# Mutating a minibinder against an Abi-like protein

Our starting design is a 63-residue minibinder with no reliably predicted way of sitting on its target, an Abi-like protein from Arcobacteraceae. All structures and binding effects here are computed, not measured.

Target: MKDEIKSRFISNIRLESYKDFVEYKQNIKHSEEYYILLSIFEISLRNSINHYFQKKISKDWFESNILHTDTQQRINESKNKIKQRKEEITHDKLIAELPFGFWTSLFRKSYSNLFRIKDIKYIFPNMPNKDEKLITRQILDKELNKIRKFRNRIFHYEKIINKKEYKNIKEEIELLLLYFDEEIYLFSKELID

Starting design: SAARLLLEILRQGGNWAIRQLRKIISTNKIDLTKKEEKELRKKLKRLAKKDPKFAEIAKEIFS

Structure prediction before any mutation:
Amino acid sequence: MKDEIKSRFISNIRLESYKDFVEYKQNIKHSEEYYILLSIFEISLRNSINHYFQKKISKDWFESNILHTDTQQRINESKNKIKQRKEEITHDKLIAELPFGFWTSLFRKSYSNLFRIKDIKYIFPNMPNKDEKLITRQILDKELNKIRKFRNRIFHYEKIINKKEYKNIKEEIELLLLYFDEEIYLFSKELID
Amino acid sequence: SAARLLLEILRQGGNWAIRQLRKIISTNKIDLTKKEEKELRKKLKRLAKKDPKFAEIAKEIFS
Repeated sequence: MKDEIKSRFISNIRLESYKDFVEYKQNIKHSEEYYILLSIFEISLRNSINHYFQKKISKDWFESNILHTDTQQRINESKNKIKQRKEEITHDKLIAELPFGFWTSLFRKSYSNLFRIKDIKYIFPNMPNKDEKLITRQILDKELNKIRKFRNRIFHYEKIINKKEYKNIKEEIELLLLYFDEEIYLFSKELID
Repeated sequence: SAARLLLEILRQGGNWAIRQLRKIISTNKIDLTKKEEKELRKKLKRLAKKDPKFAEIAKEIFS
């Protein structure tokens, strides 16, 4: 590819993150591999949290005042996007509209009363018991933020390869899928091969 | 790969790892390269010195 075409249609600033154009191409191909894994993870996480909140709070938990004002504002922003598309605002459409960062942010310290170990076990039914391994809200908050940042890099077409912080990210995501259920993990393997 | 996840589960260790390995083996066909099989056998042998249940798992994987 000519340098003038790289400069015009890719940018020199973007290419500066890479050793060479071969590494740039490799990053695009590696990023492709994560679509299945991340989509299964995101959908599983949001649906499992939704079922937990429907049990713990109410069937219509999006309307609950238990949620902090900033969480309510994010829900209202998603409602406005649905309304702008001239679609009916339904519970299922709100779940689908809310970004990944909404769901991961629920694990933050200010929601610790909603995310005690027994509550987390409801969201991840196959995670270790306390006597096997202690997995807390704080541990999951850190891990989910790492996955969110990784996912954001992929969907913004940024570099993910040859980064120390993401060395084990595939295995970390796969372990959380197994903490949901072995059938969700096996489903991801079936599709990825 | 499936082998890399099995090795990560073995790194977790303990009764949870035993339960997960048995579930995965019984519900999924695991394709291992010769290198992956050698590495998995080595890790299971070390864990079996502390907990003989890992020797049982090695027989289930490689029988």

Every target residue we discuss is numbered above 100; lower numbers belong to the binder.

## 1. Lys23Phe

Problem: Lys23, in the binder's second helix, has no defined partners. Does Lys23Phe hurt binding?

Solution: No, it is predicted to help, and becomes the running best. The binder settles with Phe23 against target Leu178, Glu182, Tyr185 and Leu186. The ring probably anchors it on this largely hydrophobic patch.

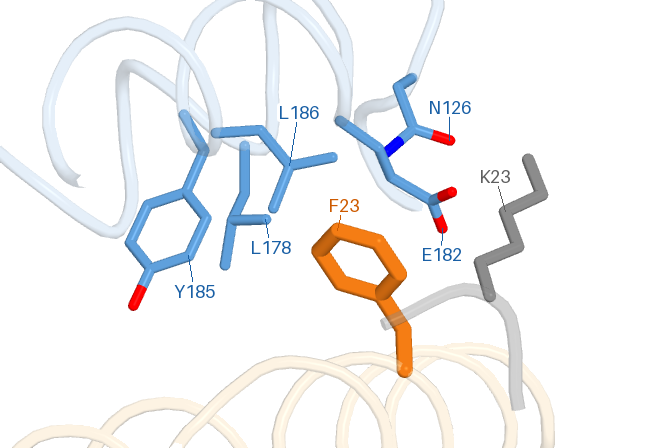
Lys23Phe, with the old side chain gray, the new orange, and target Asn126, Leu178, Glu182, Tyr185 and Leu186 blue. Here and below, any dashes link polar atoms that lie close in one sampled model; a bond that most other predictions lack is treated as absent in the text.

## 2. Arg11Lys

Problem: Arg11, in the first helix, makes a backbone hydrogen bond with target Lys133. Does Arg11Lys bind better or worse than the running best?

Solution: Better; predicted binding improves, and we keep it. The bond persists, and Glu8 now meets target Glu171, but position 11's own contacts don't explain the gain.

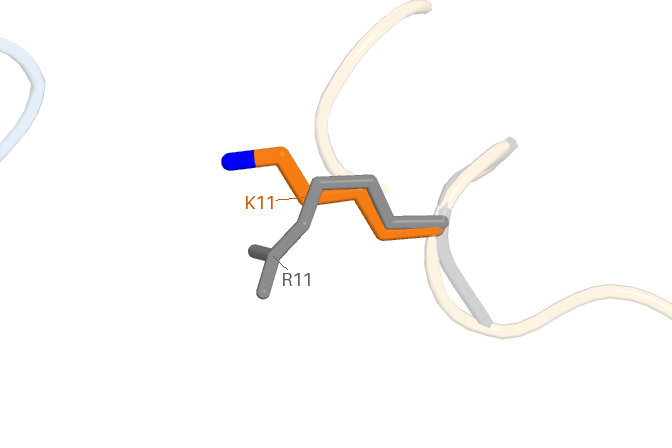
Arg11Lys, with no target residue near enough to draw.

## 3. Ser1Lys and Trp16Ile

Problem: Terminal Ser1 makes a backbone hydrogen bond with target Glu171. Trp16, in the second helix, lies against Met127, Pro128, Leu175 and Tyr179 and hydrogen-bonds with Asn126 and Glu132. Do Ser1Lys and Trp16Ile affect binding?

Solution: They seem to: predicted binding weakens sharply, so both go. No reliable pose remains. Losing the broad tryptophan ring is a plausible cause, though neither mutation is tested alone.

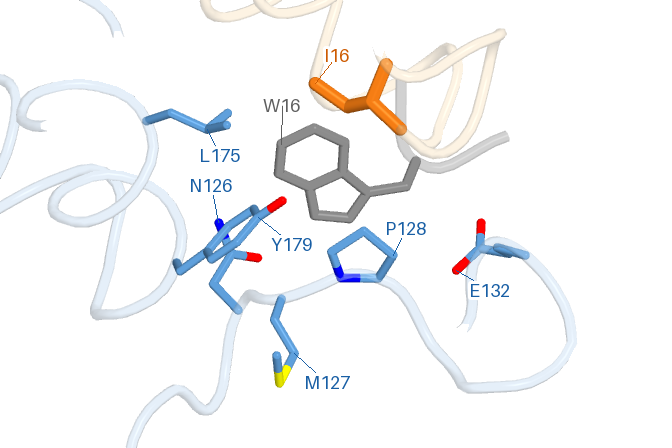
Trp16Ile laid onto the earlier pose, with target Asn126, Met127, Pro128, Glu132, Leu175 and Tyr179.

## 4. Glu8Leu and Thr27Val

Problem: Glu8, in the first helix, touches target Glu171 and sits near the likewise negative Glu172. Loop residue Thr27 touches Leu186. Is Glu8Leu with Thr27Val an upgrade?

Solution: Yes, a predicted upgrade, and both carry forward. Leu8 rests against both glutamates, Val27 keeps Leu186, and Arg4 and Leu5 gain contacts. Relief of charge repulsion may contribute, as may a nonpolar partner for Leu186.

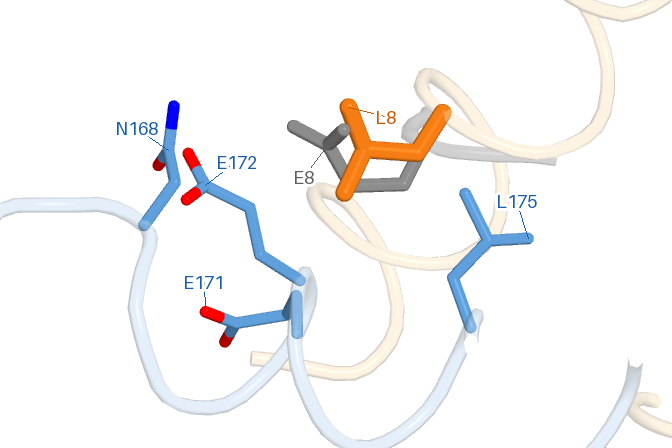
Glu8Leu, with target Asn168, Glu171, Glu172 and Leu175.

## 5. Ser1Thr

Problem: Ser1 still has its backbone bond to target Glu171. What is the call on Ser1Thr: keep, cut, or indifferent?

Solution: Indifferent; predicted binding is flat, so serine stays. Asn28 loses its packing against target Lys189, but Thr1 makes the same backbone bond, which presumably depends little on the side chain.

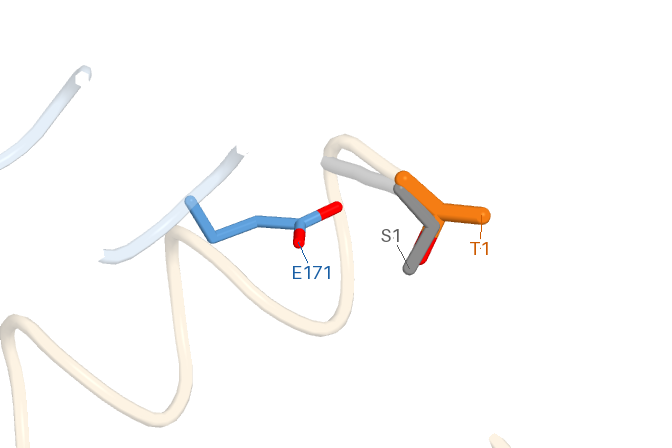
Ser1Thr, with target Glu171.

## 6. Lys11Trp

Problem: Lys11 now only grazes target Lys133. Does Lys11Trp hurt binding?

Solution: Yes, it hurts predicted binding, and lysine stays. Tryptophan also just brushes Lys133. Asn28 slips from Lys189, but it did so harmlessly in the previous mutant, so the contacts leave this drop unexplained.

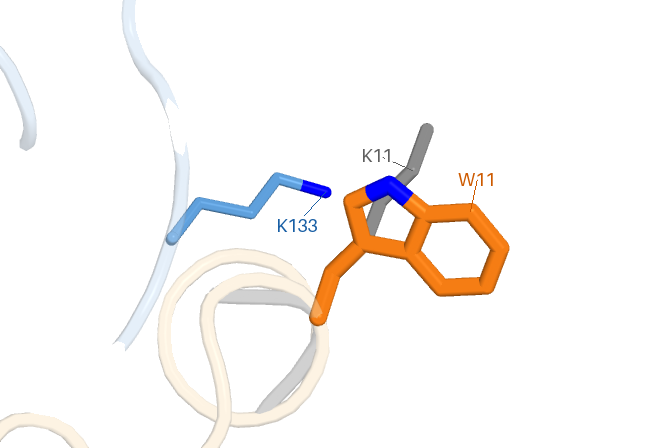
Lys11Trp, with target Lys133.

## 7. Leu5Arg

Problem: Leu5, in the first helix, nestles against target Glu171, Glu174 and Tyr185. Would Leu5Arg bind better or worse?

Solution: Far worse in the prediction, so leucine stays. Arg5 forms a salt bridge with Glu174 and a hydrogen bond to Tyr185, yet approaches the positive Lys189. Repulsion and lost nonpolar packing probably outweigh the new bonds.

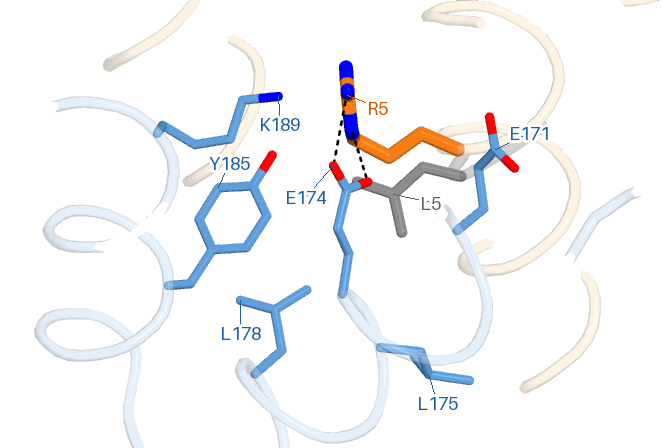
Leu5Arg, with target Glu171, Glu174, Leu175, Leu178, Tyr185 and Lys189.

## 8. Phe23Val and Ile24Met

Problem: Phe23 covers target Leu178, Glu182, Tyr185 and Leu186, while its helix neighbor Ile24 touches Leu178 and Tyr185. Do Phe23Val and Ile24Met affect binding?

Solution: They seem to: computed binding falls steeply, and neither is kept. Val23 reaches only Glu182 and Leu186, and Met24 skims Tyr185. Gln20 gains contacts with Asn126 and Leu178, apparently too little to offset the thinner hydrophobic cover.

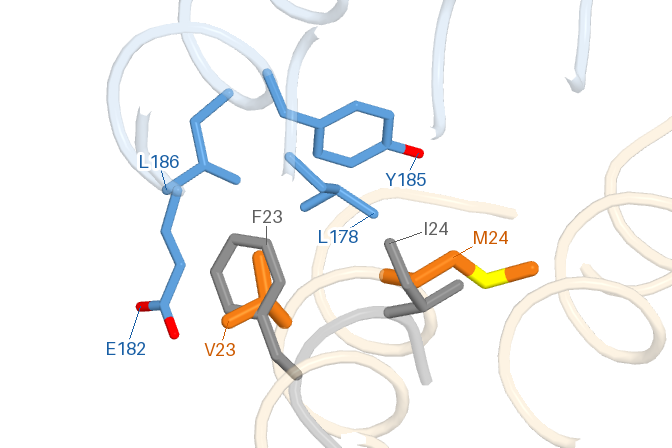
Phe23Val and Ile24Met, with target Leu178, Glu182, Tyr185 and Leu186.

## 9. Ser1Phe and Asn28Leu

Problem: Ser1 bonds with target Glu171, and loop residue Asn28 hydrogen-bonds to Tyr185 and Lys189. Is Ser1Phe with Asn28Leu an upgrade?

Solution: No, a large predicted downgrade, which we discard. Phe1 finds no lasting partner, and Leu28 touches Tyr185 and Lys189 without hydrogen-bonding. Lost polar bonds at either position could be responsible.

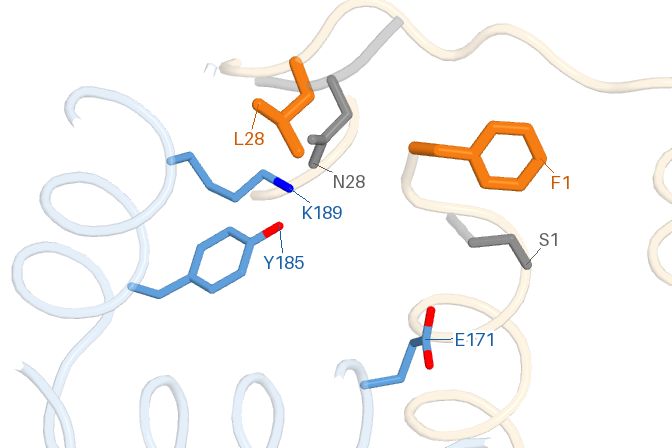
Asn28Leu and Ser1Phe, with target Glu171, Tyr185 and Lys189.

## 10. Phe23Val

Problem: Phe23 spans the target patch from Leu178 to Leu186. For Phe23Val alone, is the call keep, cut, or indifferent?

Solution: Cut; predicted binding worsens. Valine holds Glu182, Tyr185 and Leu186 but seems too short for Leu178. The drop is smaller than in mutant 8, suggesting that Ile24Met adds harm there.

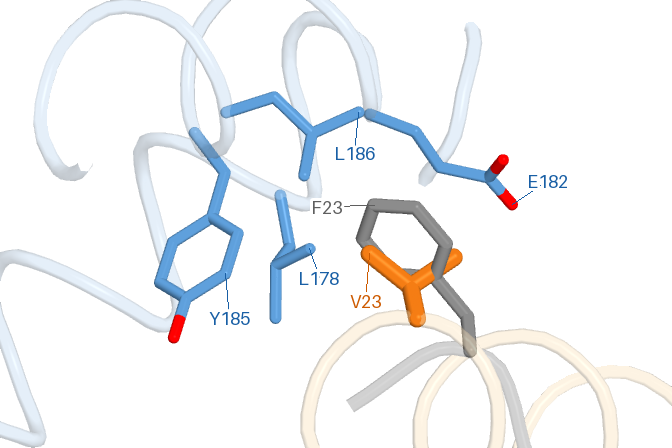
Phe23Val, with target Leu178, Glu182, Tyr185 and Leu186.

## 11. Phe23Met

Problem: Phe23 meets that same patch with a rigid ring. Does Phe23Met, which offers a flexible nonpolar chain, hurt binding?

Solution: Yes, modelled binding suffers, and phenylalanine stays. Like valine, methionine keeps the rest of the patch but misses Leu178. Shape appears to matter alongside hydrophobicity.

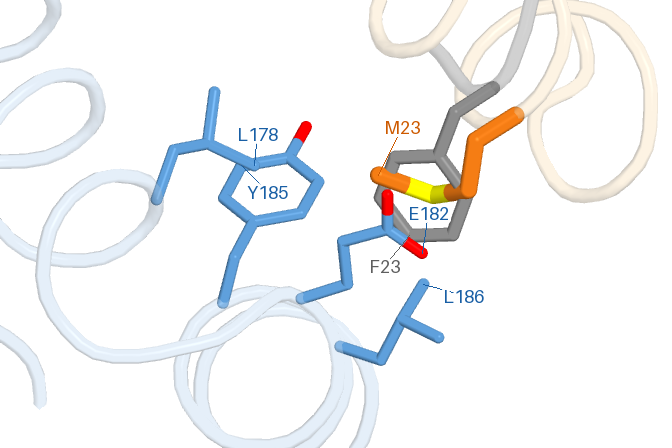
Phe23Met, with target Leu178, Glu182, Tyr185 and Leu186.

## 12. Phe23Asn

Problem: Phe23 touches the target's acidic Glu182 as well as its hydrophobic neighbors. Does Phe23Asn bind better or worse than the running best?

Solution: Much worse; predicted binding plunges, and we pass on it. Asn23 hydrogen-bonds to Glu182 but abandons Leu178, Tyr185 and Leu186, while Gln20 loses its own bond to Glu182. The binder seemingly gives up packing for little polar gain.

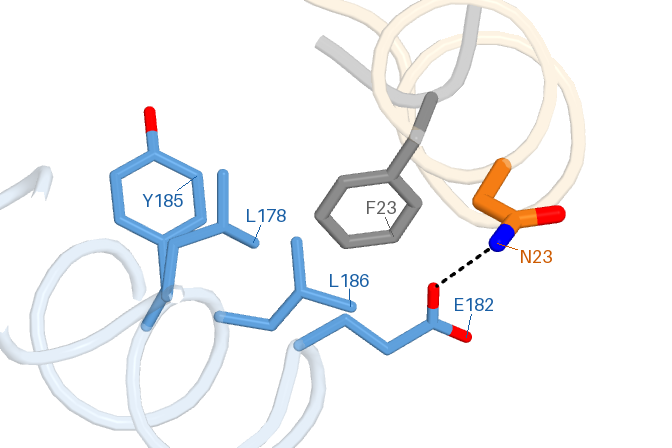
Phe23Asn, with target Leu178, Glu182, Tyr185 and Leu186.

## 13. Asn15Lys and Phe23Arg

Problem: Asn15, in the second helix, makes a backbone hydrogen bond with target Glu132, and Phe23 occupies its usual patch. Do Asn15Lys and Phe23Arg affect binding?

Solution: They seem to: predicted binding weakens, so neither stays. Lys15 leans on Glu132, while Arg23 bonds to Asn126 and forms a salt bridge with Glu182. The binder shifts, breaking bonds made by Ser1 and Arg4. Losing the ring may explain this, but Asn15Lys could contribute.

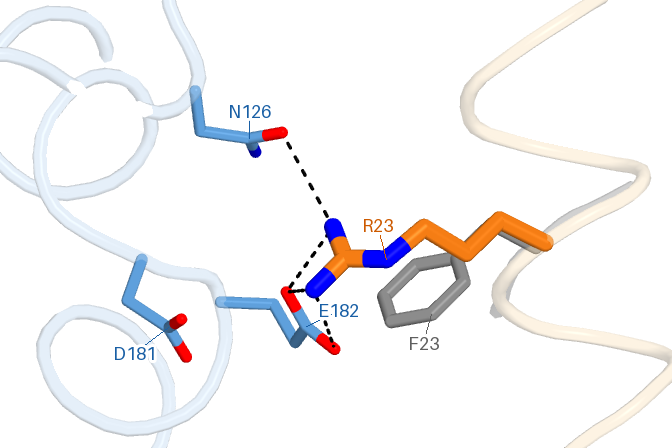
Phe23Arg, with the old binder laid onto the new pose beside target Asn126, Asp181 and Glu182.

## 14. Leu8Lys and Gln12Asp

Problem: In the first helix, Leu8 touches target Glu171 and Glu172, while Gln12 touches Leu175 and hydrogen-bonds to Tyr179. Is Leu8Lys with Gln12Asp an upgrade?

Solution: No, more of a predicted sidegrade, and the running best stands. Lys8 adds contact with Leu175, Asp12 trades the old partners for a salt bridge with Lys133, and Arg4 pairs with Glu171. Losses elsewhere, including Ile9's contact with Leu178, may cancel these gains.

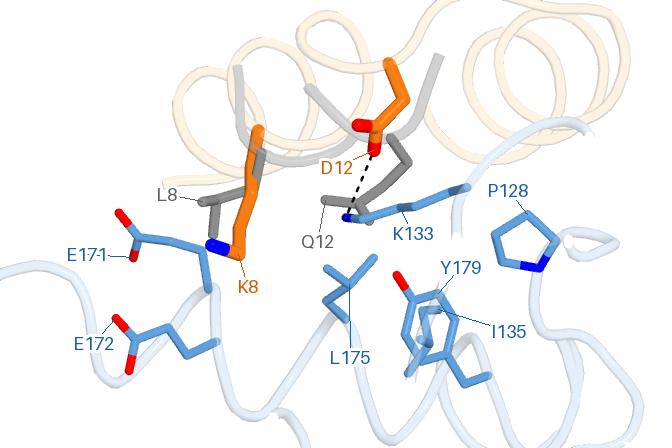
Gln12Asp and Leu8Lys, with target Lys133, Glu171, Glu172, Leu175 and Tyr179.

## 15. Leu10Ala and Gln12His

Problem: Leu10, also in the first helix, has no consistent target partner; Gln12 meets Leu175 and Tyr179. What is the call on Leu10Ala with Gln12His?

Solution: Keep; predicted binding improves, giving a new running best. His12 preserves glutamine's contacts and adds target Pro128 and Lys133, while Ala10 stays unengaged. The ring may usefully bridge the target's loop and helix, though we cannot separate the mutations' effects.

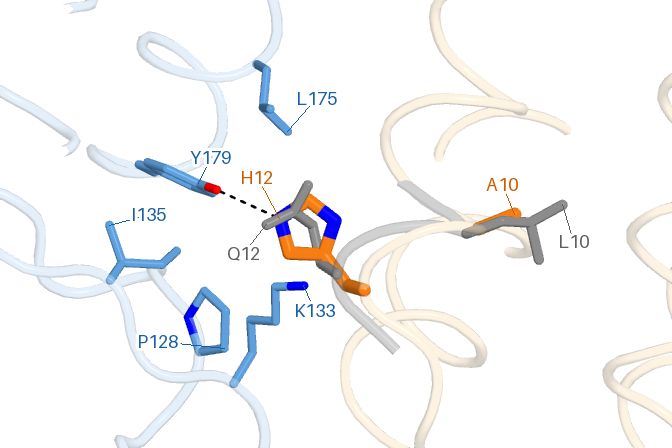
Gln12His and Leu10Ala, with target Pro128, Lys133, Ile135, Leu175 and Tyr179.

## 16. Arg4His and Leu5Ala

Problem: Arg4, in the first helix, hydrogen-bonds to the backbone of target Lys167 and touches Glu171. Leu5 contacts Glu171, Glu174, Leu175 and Tyr185. Do Arg4His and Leu5Ala hurt binding?

Solution: Yes, predicted binding suffers badly, and both are dropped. His4 bonds to Asn168 instead, and Ala5 retains only Glu171. Lost leucine packing would fit mutant 7, but Arg4His may share the blame.

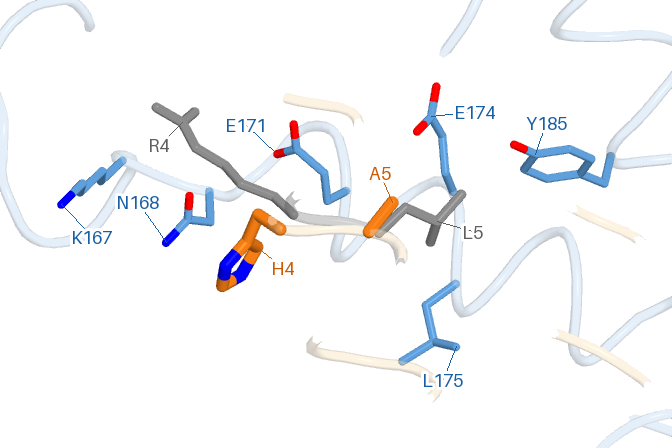
Arg4His and Leu5Ala, with target Lys167, Asn168, Glu171, Glu174, Leu175 and Tyr185.

## What does this target want?

The overall best is mutant 15, carrying Glu8Leu, Leu10Ala, Arg11Lys, Gln12His, Lys23Phe and Thr27Val. It is predicted to bind far better than the start, with a confidently modelled interface.

Final design: SAARLLLLIAKHGGNWAIRQLRFIISVNKIDLTKKEEKELRKKLKRLAKKDPKFAEIAKEIFS

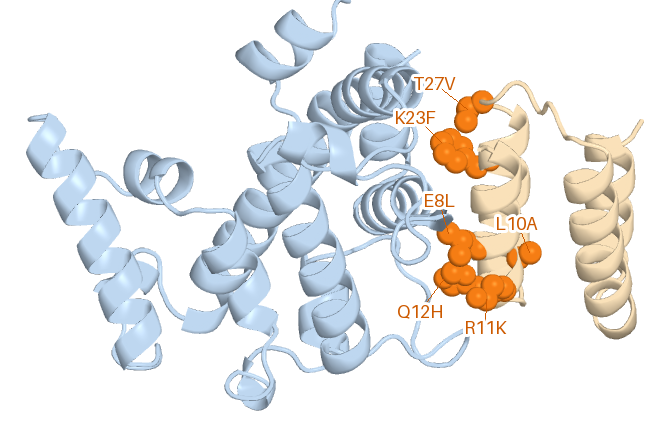
The final complex, with the target pale blue, the binder pale orange, and side chains that differ from the start as orange spheres.

The predictions favor nonpolar cover along the target's helical surface. At binder position 23 they prefer phenylalanine, which reaches from target Leu178 to Leu186, flanked by Ile24 and Val27. They also favor leucine at position 5, against target Glu171, Glu174, Leu175 and Tyr185.

With less certainty, because the evidence comes from paired mutations, they favor rings that can hydrogen-bond at positions 12 and 16, beside target Pro128 and Tyr179. The same holds for polar Arg4 and Asn28 at the edges, and for leucine or lysine in place of an acid at position 8.

They argue against shrinking the central side chains or swapping them for polar ones. Although this site is rich in glutamates, no new salt bridge or hydrogen bond tried at position 5 or 23 is predicted to repay the packing it replaces.